Biochemist: The target is a toxin from an unclassified Mesorhizobium, possibly just one domain of it: MVLDKRAQDFVDEHSVPGNRFEDQWHGIEWLICRKPEKGLPRHPQEPSKFLLLVVTGYDLAGTKEVWVLYSYDDSDVVVHAVTFAPNKPETDE

The starting antibody Fv, numbered sequentially along each chain, is: VH: QVQLQESGPGLVKPSETLSLTCAVSGHSSGEIVLWGWIRQPPGRGLEWIGSILESGSSVTNPSLKSRATISVDTSKNQFSLKLNSVTAADTAVYYCARILLMFSYLDYWGQGTLVTVSS VL: DIQLTQSPSFLSASVGDRVTIICRASQGSDRFIAWYQQKPGKAPKLLIYAGTYLYSGVPSRFSGSGSGTEFTLTISSLQPEDFATYYCQQFLNEILTFGQGTKVEIK

A model of the two together, with the target as the first chain:
Amino acid sequence: MVLDKRAQDFVDEHSVPGNRFEDQWHGIEWLICRKPEKGLPRHPQEPSKFLLLVVTGYDLAGTKEVWVLYSYDDSDVVVHAVTFAPNKPETDE
Amino acid sequence: QVQLQESGPGLVKPSETLSLTCAVSGHSSGEIVLWGWIRQPPGRGLEWIGSILESGSSVTNPSLKSRATISVDTSKNQFSLKLNSVTAADTAVYYCARILLMFSYLDYWGQGTLVTVSS
Amino acid sequence: DIQLTQSPSFLSASVGDRVTIICRASQGSDRFIAWYQQKPGKAPKLLIYAGTYLYSGVPSRFSGSGSGTEFTLTISSLQPEDFATYYCQQFLNEILTFGQGTKVEIK
Repeated sequence: MVLDKRAQDFVDEHSVPGNRFEDQWHGIEWLICRKPEKGLPRHPQEPSKFLLLVVTGYDLAGTKEVWVLYSYDDSDVVVHAVTFAPNKPETDE
Repeated sequence: QVQLQESGPGLVKPSETLSLTCAVSGHSSGEIVLWGWIRQPPGRGLEWIGSILESGSSVTNPSLKSRATISVDTSKNQFSLKLNSVTAADTAVYYCARILLMFSYLDYWGQGTLVTVSS
Repeated sequence: DIQLTQSPSFLSASVGDRVTIICRASQGSDRFIAWYQQKPGKAPKLLIYAGTYLYSGVPSRFSGSGSGTEFTLTISSLQPEDFATYYCQQFLNEILTFGQGTKVEIK
């Protein structure tokens, strides 16, 4: 997995050893690298497509919803952007 | 601040090609976006025509049956629409817009330009 | 294949009313519905994205909800500047689709 500068900067800014985002990010890395084809397709691009992964956050765990834009080929996964969503809508209304 | 502005002829004859250009300013090269064309016939709803990446990779609305071609010129910060074989049904206000790929929405729009297809 | 149908197409309301607009998708998406406001002679303005999130600068009286194939835009207390046409938009499988629009007029 390779992170573009913007994605790397976001991960570095929000990741502190042993904190909640660091653990969440390790899980996201594992998920994308294991099954990169499971992302939501956004647009064609060489050699693959832009894909989106949305990881729901949980208030009890203190984790925010994370949005990850990535692409991949036979050899690598490239993460283009990572961000938090502004709110968690789990409790509707 | 991102700004978009449409330009091109306001009148096109039936069977000819509609051709529009969108000038983009204030866009950061670090953002992953699509550049899109949307139209709205007078008194009618919005229709997406197509979108293009800075790389030149594009998608067009299947309902237009390959009549639409979108291109980008990064050296001029412009992208363009060509729509072939126009009829009166292609009379509309044409908008260019930025599509933020991450969140799948259109956050910046041009003012729109009316193109009339008439003899 | 993908179609968005808005309900109602036309709505007459008074200032202060609670207004609800429904968007039904022919193919379910997770939450990739956005809502736009358009006034005559102007480009649309983004209100809501990802079904529920308020775009920057949009008044809190606007809210979005829904899941699966049915989504709603709610205006909790209609203001004079809210008389406009509203569109839902889905982005699914690389395709953008708009609803037919809902015109909200003063009663």

Structural biologist: Every structure and binding effect here is a prediction from computer-built interfaces, not a measurement.

Biochemist: If the starting design acquires heavy M102I, which way does binding move?

Structural biologist: Upward, by prediction, so this becomes the parent. In CDR-H3, methionine lies against target W67, L69, A81 and T83, and isoleucine keeps all but T83. A stiffer, branched side chain may suit this largely hydrophobic patch.

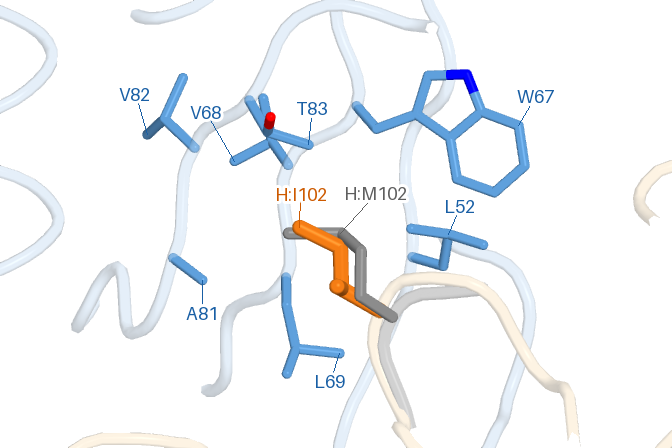
Heavy M102I near target W67, L69, A81 and T83, with the old side chain gray, the new one orange and target residues blue. Each close-up shows one of several predicted models, with close polar atoms joined by dashes; the text counts only contacts that most of the models share.

Biochemist: Do heavy L53N and L101V together damage binding?

Structural biologist: They do; predicted binding suffers badly. Heavy L53 in CDR-H2 rests on target H43 and F50, and heavy L101 in CDR-H3 on target R42, F50 and L69. The variant has no reliable pose. Lost hydrophobic coverage is plausible, but I can't blame either substitution alone.

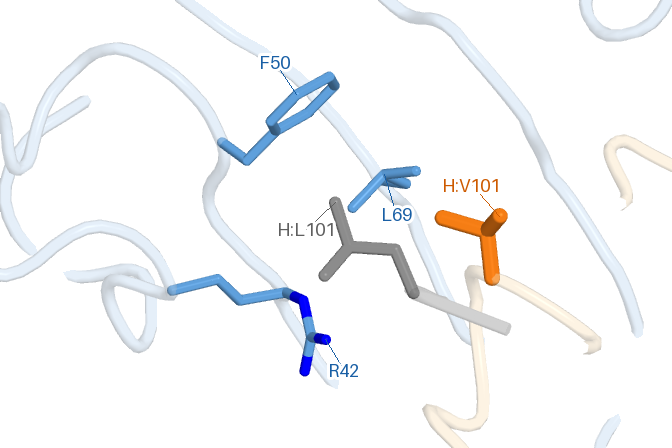
Heavy L101V with target R42, F50 and L69.

Biochemist: Does the heavy L53Y variant hold the target more tightly?

Structural biologist: Seemingly not; its modelled grip loosens sharply. Tyrosine keeps target F50 but loses H43. Heavy L34 also leaves that histidine, and heavy S57 loses hydrogen bonds to target H43 and P44. The ring may be too bulky here.

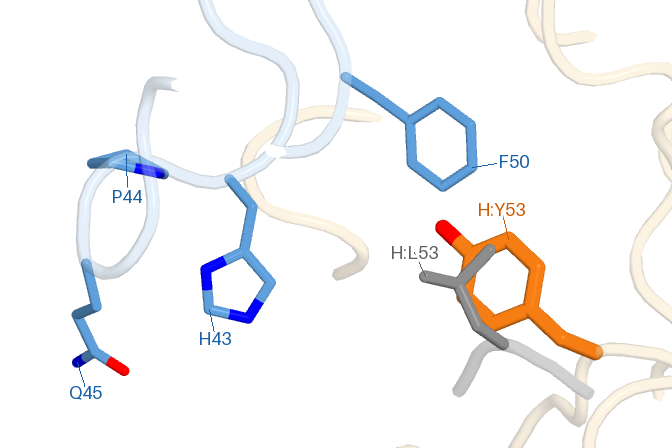
Heavy L53Y with target H43, P44 and F50.

Biochemist: Suppose the parent takes light Y49F. Where does binding go?

Structural biologist: Probably nowhere; the prediction stays flat and the parent stands. Either ring at this framework position meets target P86, so the hydroxyl seems dispensable.

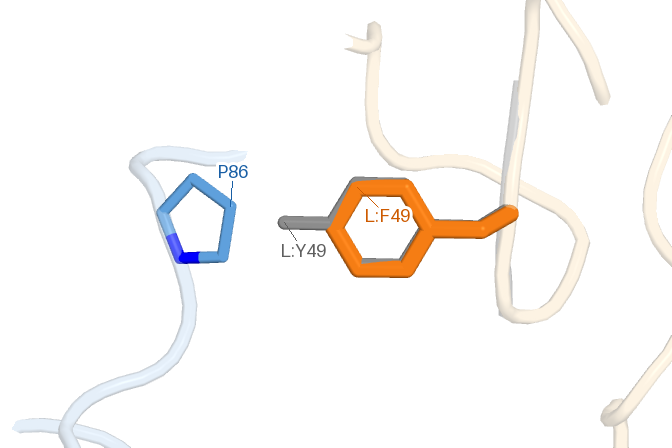
Light Y49F beside target P86.

Biochemist: Is heavy G30N harmful?

Structural biologist: No, predicted binding is stable, and glycine stays. In CDR-H1 it only grazes target R6, while asparagine forms a backbone hydrogen bond with that residue, apparently to little benefit.

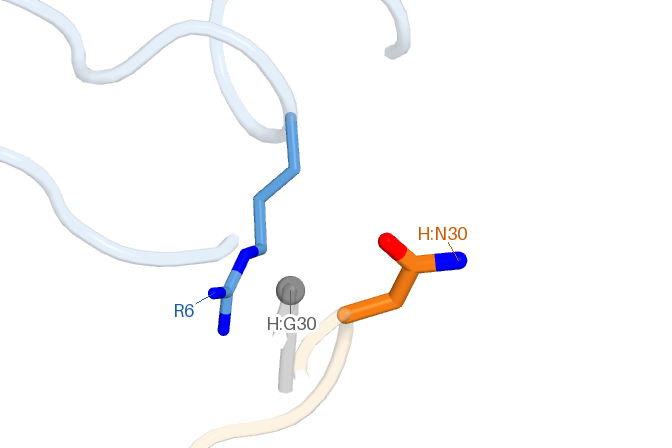
Heavy G30N beside target R6.

Biochemist: Do heavy I32V and F103R give a tighter hold?

Structural biologist: Seemingly yes; predicted binding improves, and both enter the parent. Valine in CDR-H1 keeps target F50 and L69 and adds H80. Arginine in CDR-H3 keeps target W67 and trades T83 for P86, perhaps because its long stem can lie along a ring while its charge stays solvated. Light Y53 loses its hydrogen bond to target E65. This round can't divide the credit.

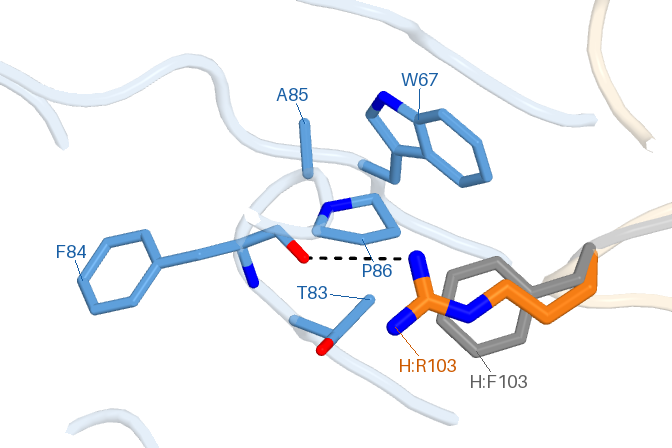
Heavy F103R with target W67, T83 and P86.

Biochemist: With heavy I102M and R103L, which direction does binding take?

Structural biologist: Steeply downward, the prediction says. Methionine gains a backbone hydrogen bond to target R42 but lacks the contact isoleucine now has with target V68. Leucine keeps target W67 and loses P86. The drop fits the earlier preference for isoleucine, though either substitution could contribute.

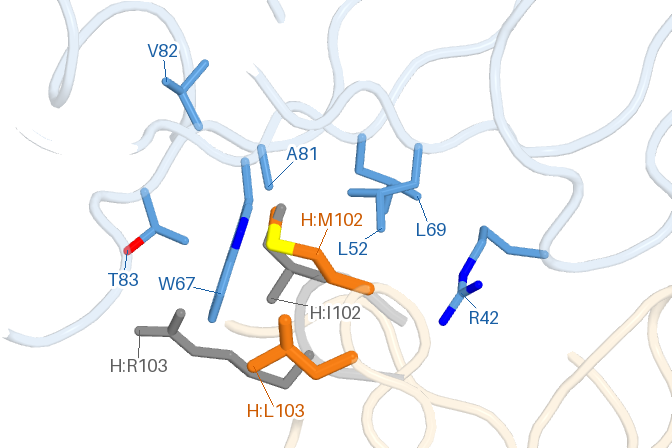
Heavy I102M and R103L with target R42, W67, L69 and T83.

Biochemist: Does light D30W hurt binding?

Structural biologist: It does; computed binding suffers. The CDR-L1 aspartate touches target L40, whereas tryptophan finds no lasting partner. Extra hydrophobic area presumably offers little unless it gets buried.

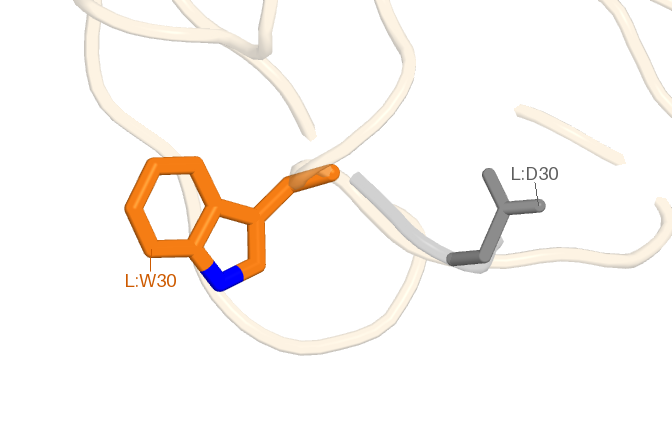
Light D30W, with the old binder laid onto the new pose and no target residue close enough to draw.

Biochemist: Is the grip tighter with heavy E31R and R103F?

Structural biologist: Seemingly not; it loosens in the prediction. Heavy E31 in CDR-H1 just brushes target R6. Arginine there forms salt bridges with target D92 and E93, but puts a positive charge beside R6. Phenylalanine keeps target W67 and exchanges P86 for T83, A85 and N87. Either repulsion or the lost proline contact might outweigh the gains.

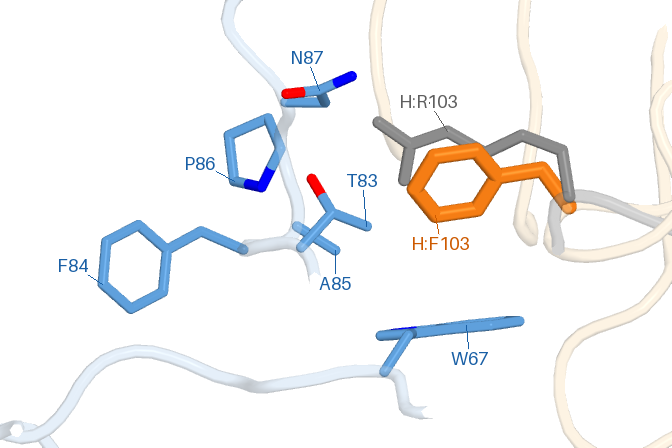
Heavy R103F with target W67, T83, A85, P86 and N87.

Biochemist: If the parent acquires light Y53R, how does binding shift?

Structural biologist: Downward, most likely. The CDR-L2 tyrosine lies against target W67 and P86. Arginine replaces that with a salt bridge to target E65 and a hydrogen bond to the P86 backbone. I infer that ring packing is worth more here than polar bonds competing with water.

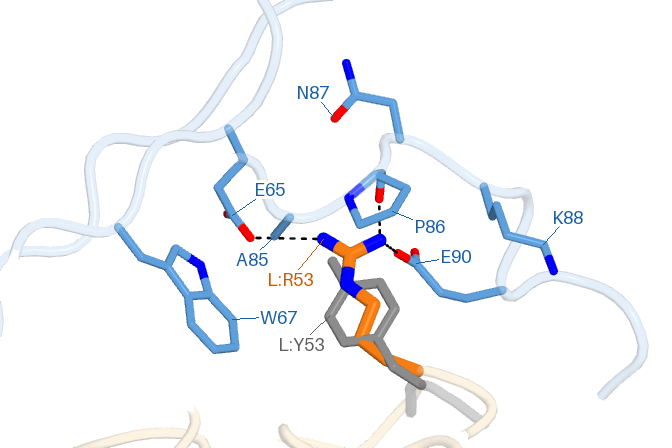
Light Y53R with target E65, W67 and P86.

Biochemist: Does heavy R103L alone damage binding?

Structural biologist: It does; predicted binding falls, though less than when paired with heavy I102M. Leucine retains target W67 but misses P86, and light Y53 loses W67. This isolates a preference for arginine over leucine, possibly through its longer reach.

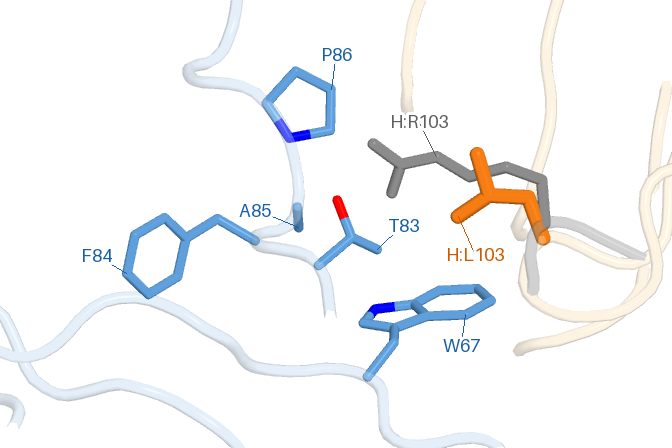
Heavy R103L with target W67 and P86.

Biochemist: Does the heavy S57K variant hold on more firmly?

Structural biologist: Seemingly not; its computed grip weakens. The CDR-H2 serine hydrogen-bonds to target H43 and E46. Lysine keeps the backbone bond to H43 and makes a salt bridge with E46, but loses the other H43 bond. A short hydroxyl may fit better than a flexible charge.

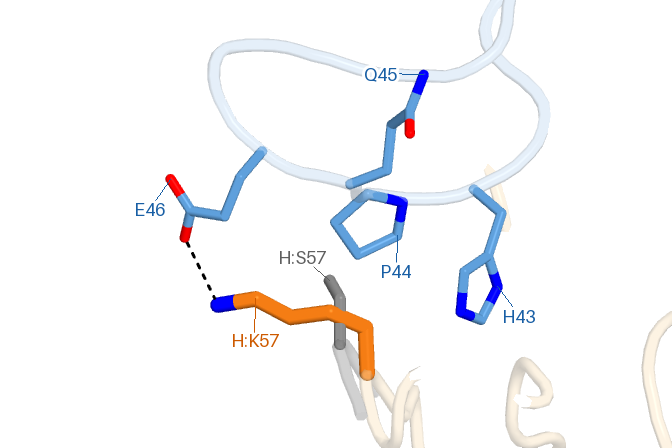
Heavy S57K with target H43 and E46.

Biochemist: Which way would light D30S with F91L send binding?

Structural biologist: Far downward, by prediction. Serine has only a faint contact with target L40. In CDR-L3, leucine still meets target R42 and adds a backbone hydrogen bond, so the contacts don't readily explain so large a fall. Losing an aromatic face beside arginine may matter, but neither substitution is isolated.

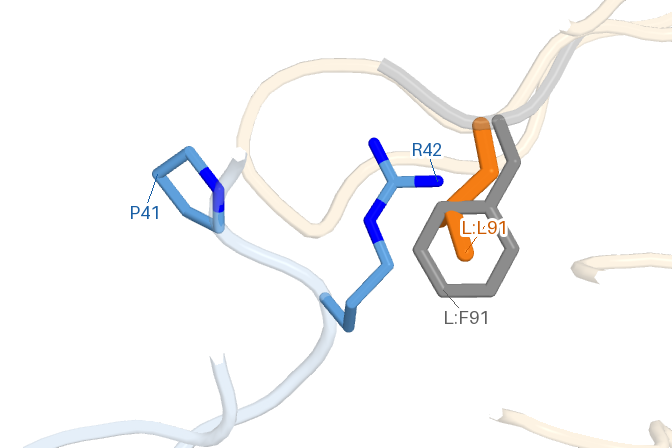
Light F91L with target P41 and R42.

Biochemist: Are heavy L101G and light Y53E damaging together?

Structural biologist: They are; predicted binding suffers severely, and no trustworthy pose emerges. Glycine removes the side chain that meets target L69. Glutamate removes the ring against target W67 and P86 and could put negative charge near target E65. Without a pose, these explanations are tentative.

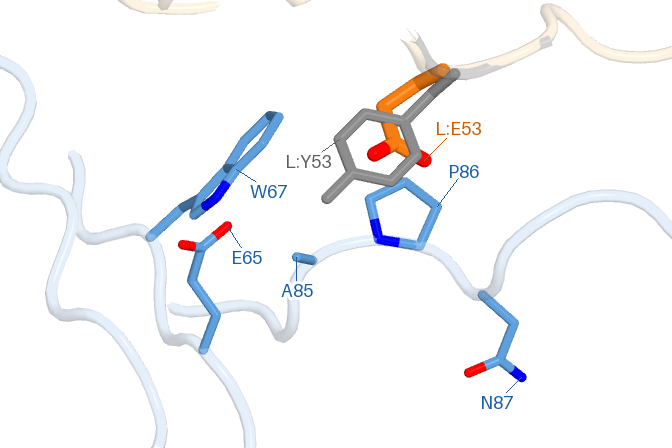
Light Y53E, with the variant laid onto the earlier design's pose, near target E65, W67 and P86.

Biochemist: Do heavy S58T and light E94I tighten the hold?

Structural biologist: Seemingly not; the modelled hold is much looser. Heavy 58 in CDR-H2 is marginal either way, drifting from target H43 and E46 toward P44 and Q45. Light E94 in CDR-L3 lies along target P41 through P44, bonds backbone to backbone with P41 and forms a salt bridge with target K49. Isoleucine loses P41 and K49, while heavy L34 and V59 slip off target H43. I suspect the glutamate's loss, but can't separate the two.

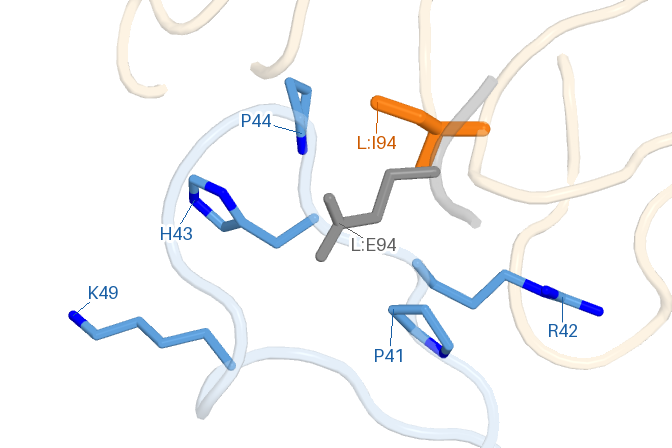
Light E94I with target P41, R42, H43, P44 and K49.

Biochemist: If the parent acquires heavy R103F and light F91T, where does binding go?

Structural biologist: Sharply downward, most likely. Phenylalanine keeps target W67 but swaps P86 for T83. Threonine gives up packing against target R42 for a backbone hydrogen bond, and heavy L34 and S57 lose contacts with target H43. This fits a need for the light F91 ring, though again two substitutions share the outcome.

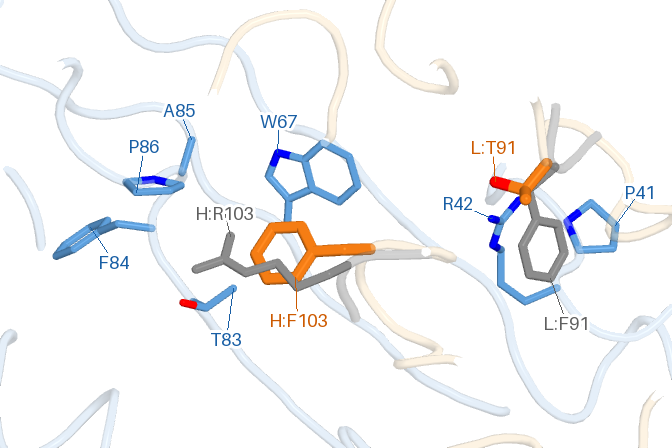
Heavy R103F and light F91T with target R42, W67, T83 and P86.

Biochemist: Which design comes out best overall?

Structural biologist: The one carrying heavy I32V, M102I and F103R. It has a confidently modelled interface and is predicted to bind far better than the start: VH: QVQLQESGPGLVKPSETLSLTCAVSGHSSGEVVLWGWIRQPPGRGLEWIGSILESGSSVTNPSLKSRATISVDTSKNQFSLKLNSVTAADTAVYYCARILLIRSYLDYWGQGTLVTVSS VL: DIQLTQSPSFLSASVGDRVTIICRASQGSDRFIAWYQQKPGKAPKLLIYAGTYLYSGVPSRFSGSGSGTEFTLTISSLQPEDFATYYCQQFLNEILTFGQGTKVEIK

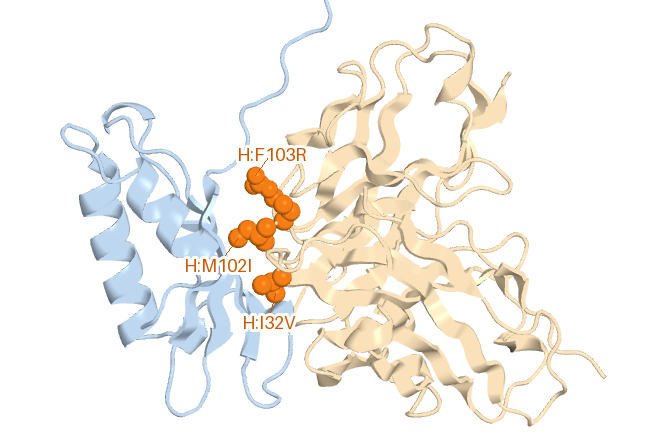
The final complex, with the target pale blue, the binder pale orange and side chains that differ from the start as orange spheres.

Biochemist: So what does this target want from a binder?

Structural biologist: The predictions favor close coverage of the strand surface around target F50, W67 and L69. Aliphatic heavy V32, L101 and I102 supply it, with isoleucine preferred to methionine at 102. Light F32 covers target L40, L52, V54 and W67. Target W67 and P86 favor a ring at light 53 and arginine over leucine at heavy 103.

Along target P41 through E46, they favor leucine at heavy 53, a small hydrogen-bonding serine at heavy 57 and, on paired evidence only, an aromatic at light 91 beside target R42 and glutamate at light 94 reaching target K49. Heavy G30N and light Y49F look neutral.

They argue against bulky rings at heavy 53 or light 30, and tentatively against shrinking heavy L101. Above all, they discourage trading a snug contact for a new salt bridge: those made by heavy K57 and light R53 both come with weaker predicted binding.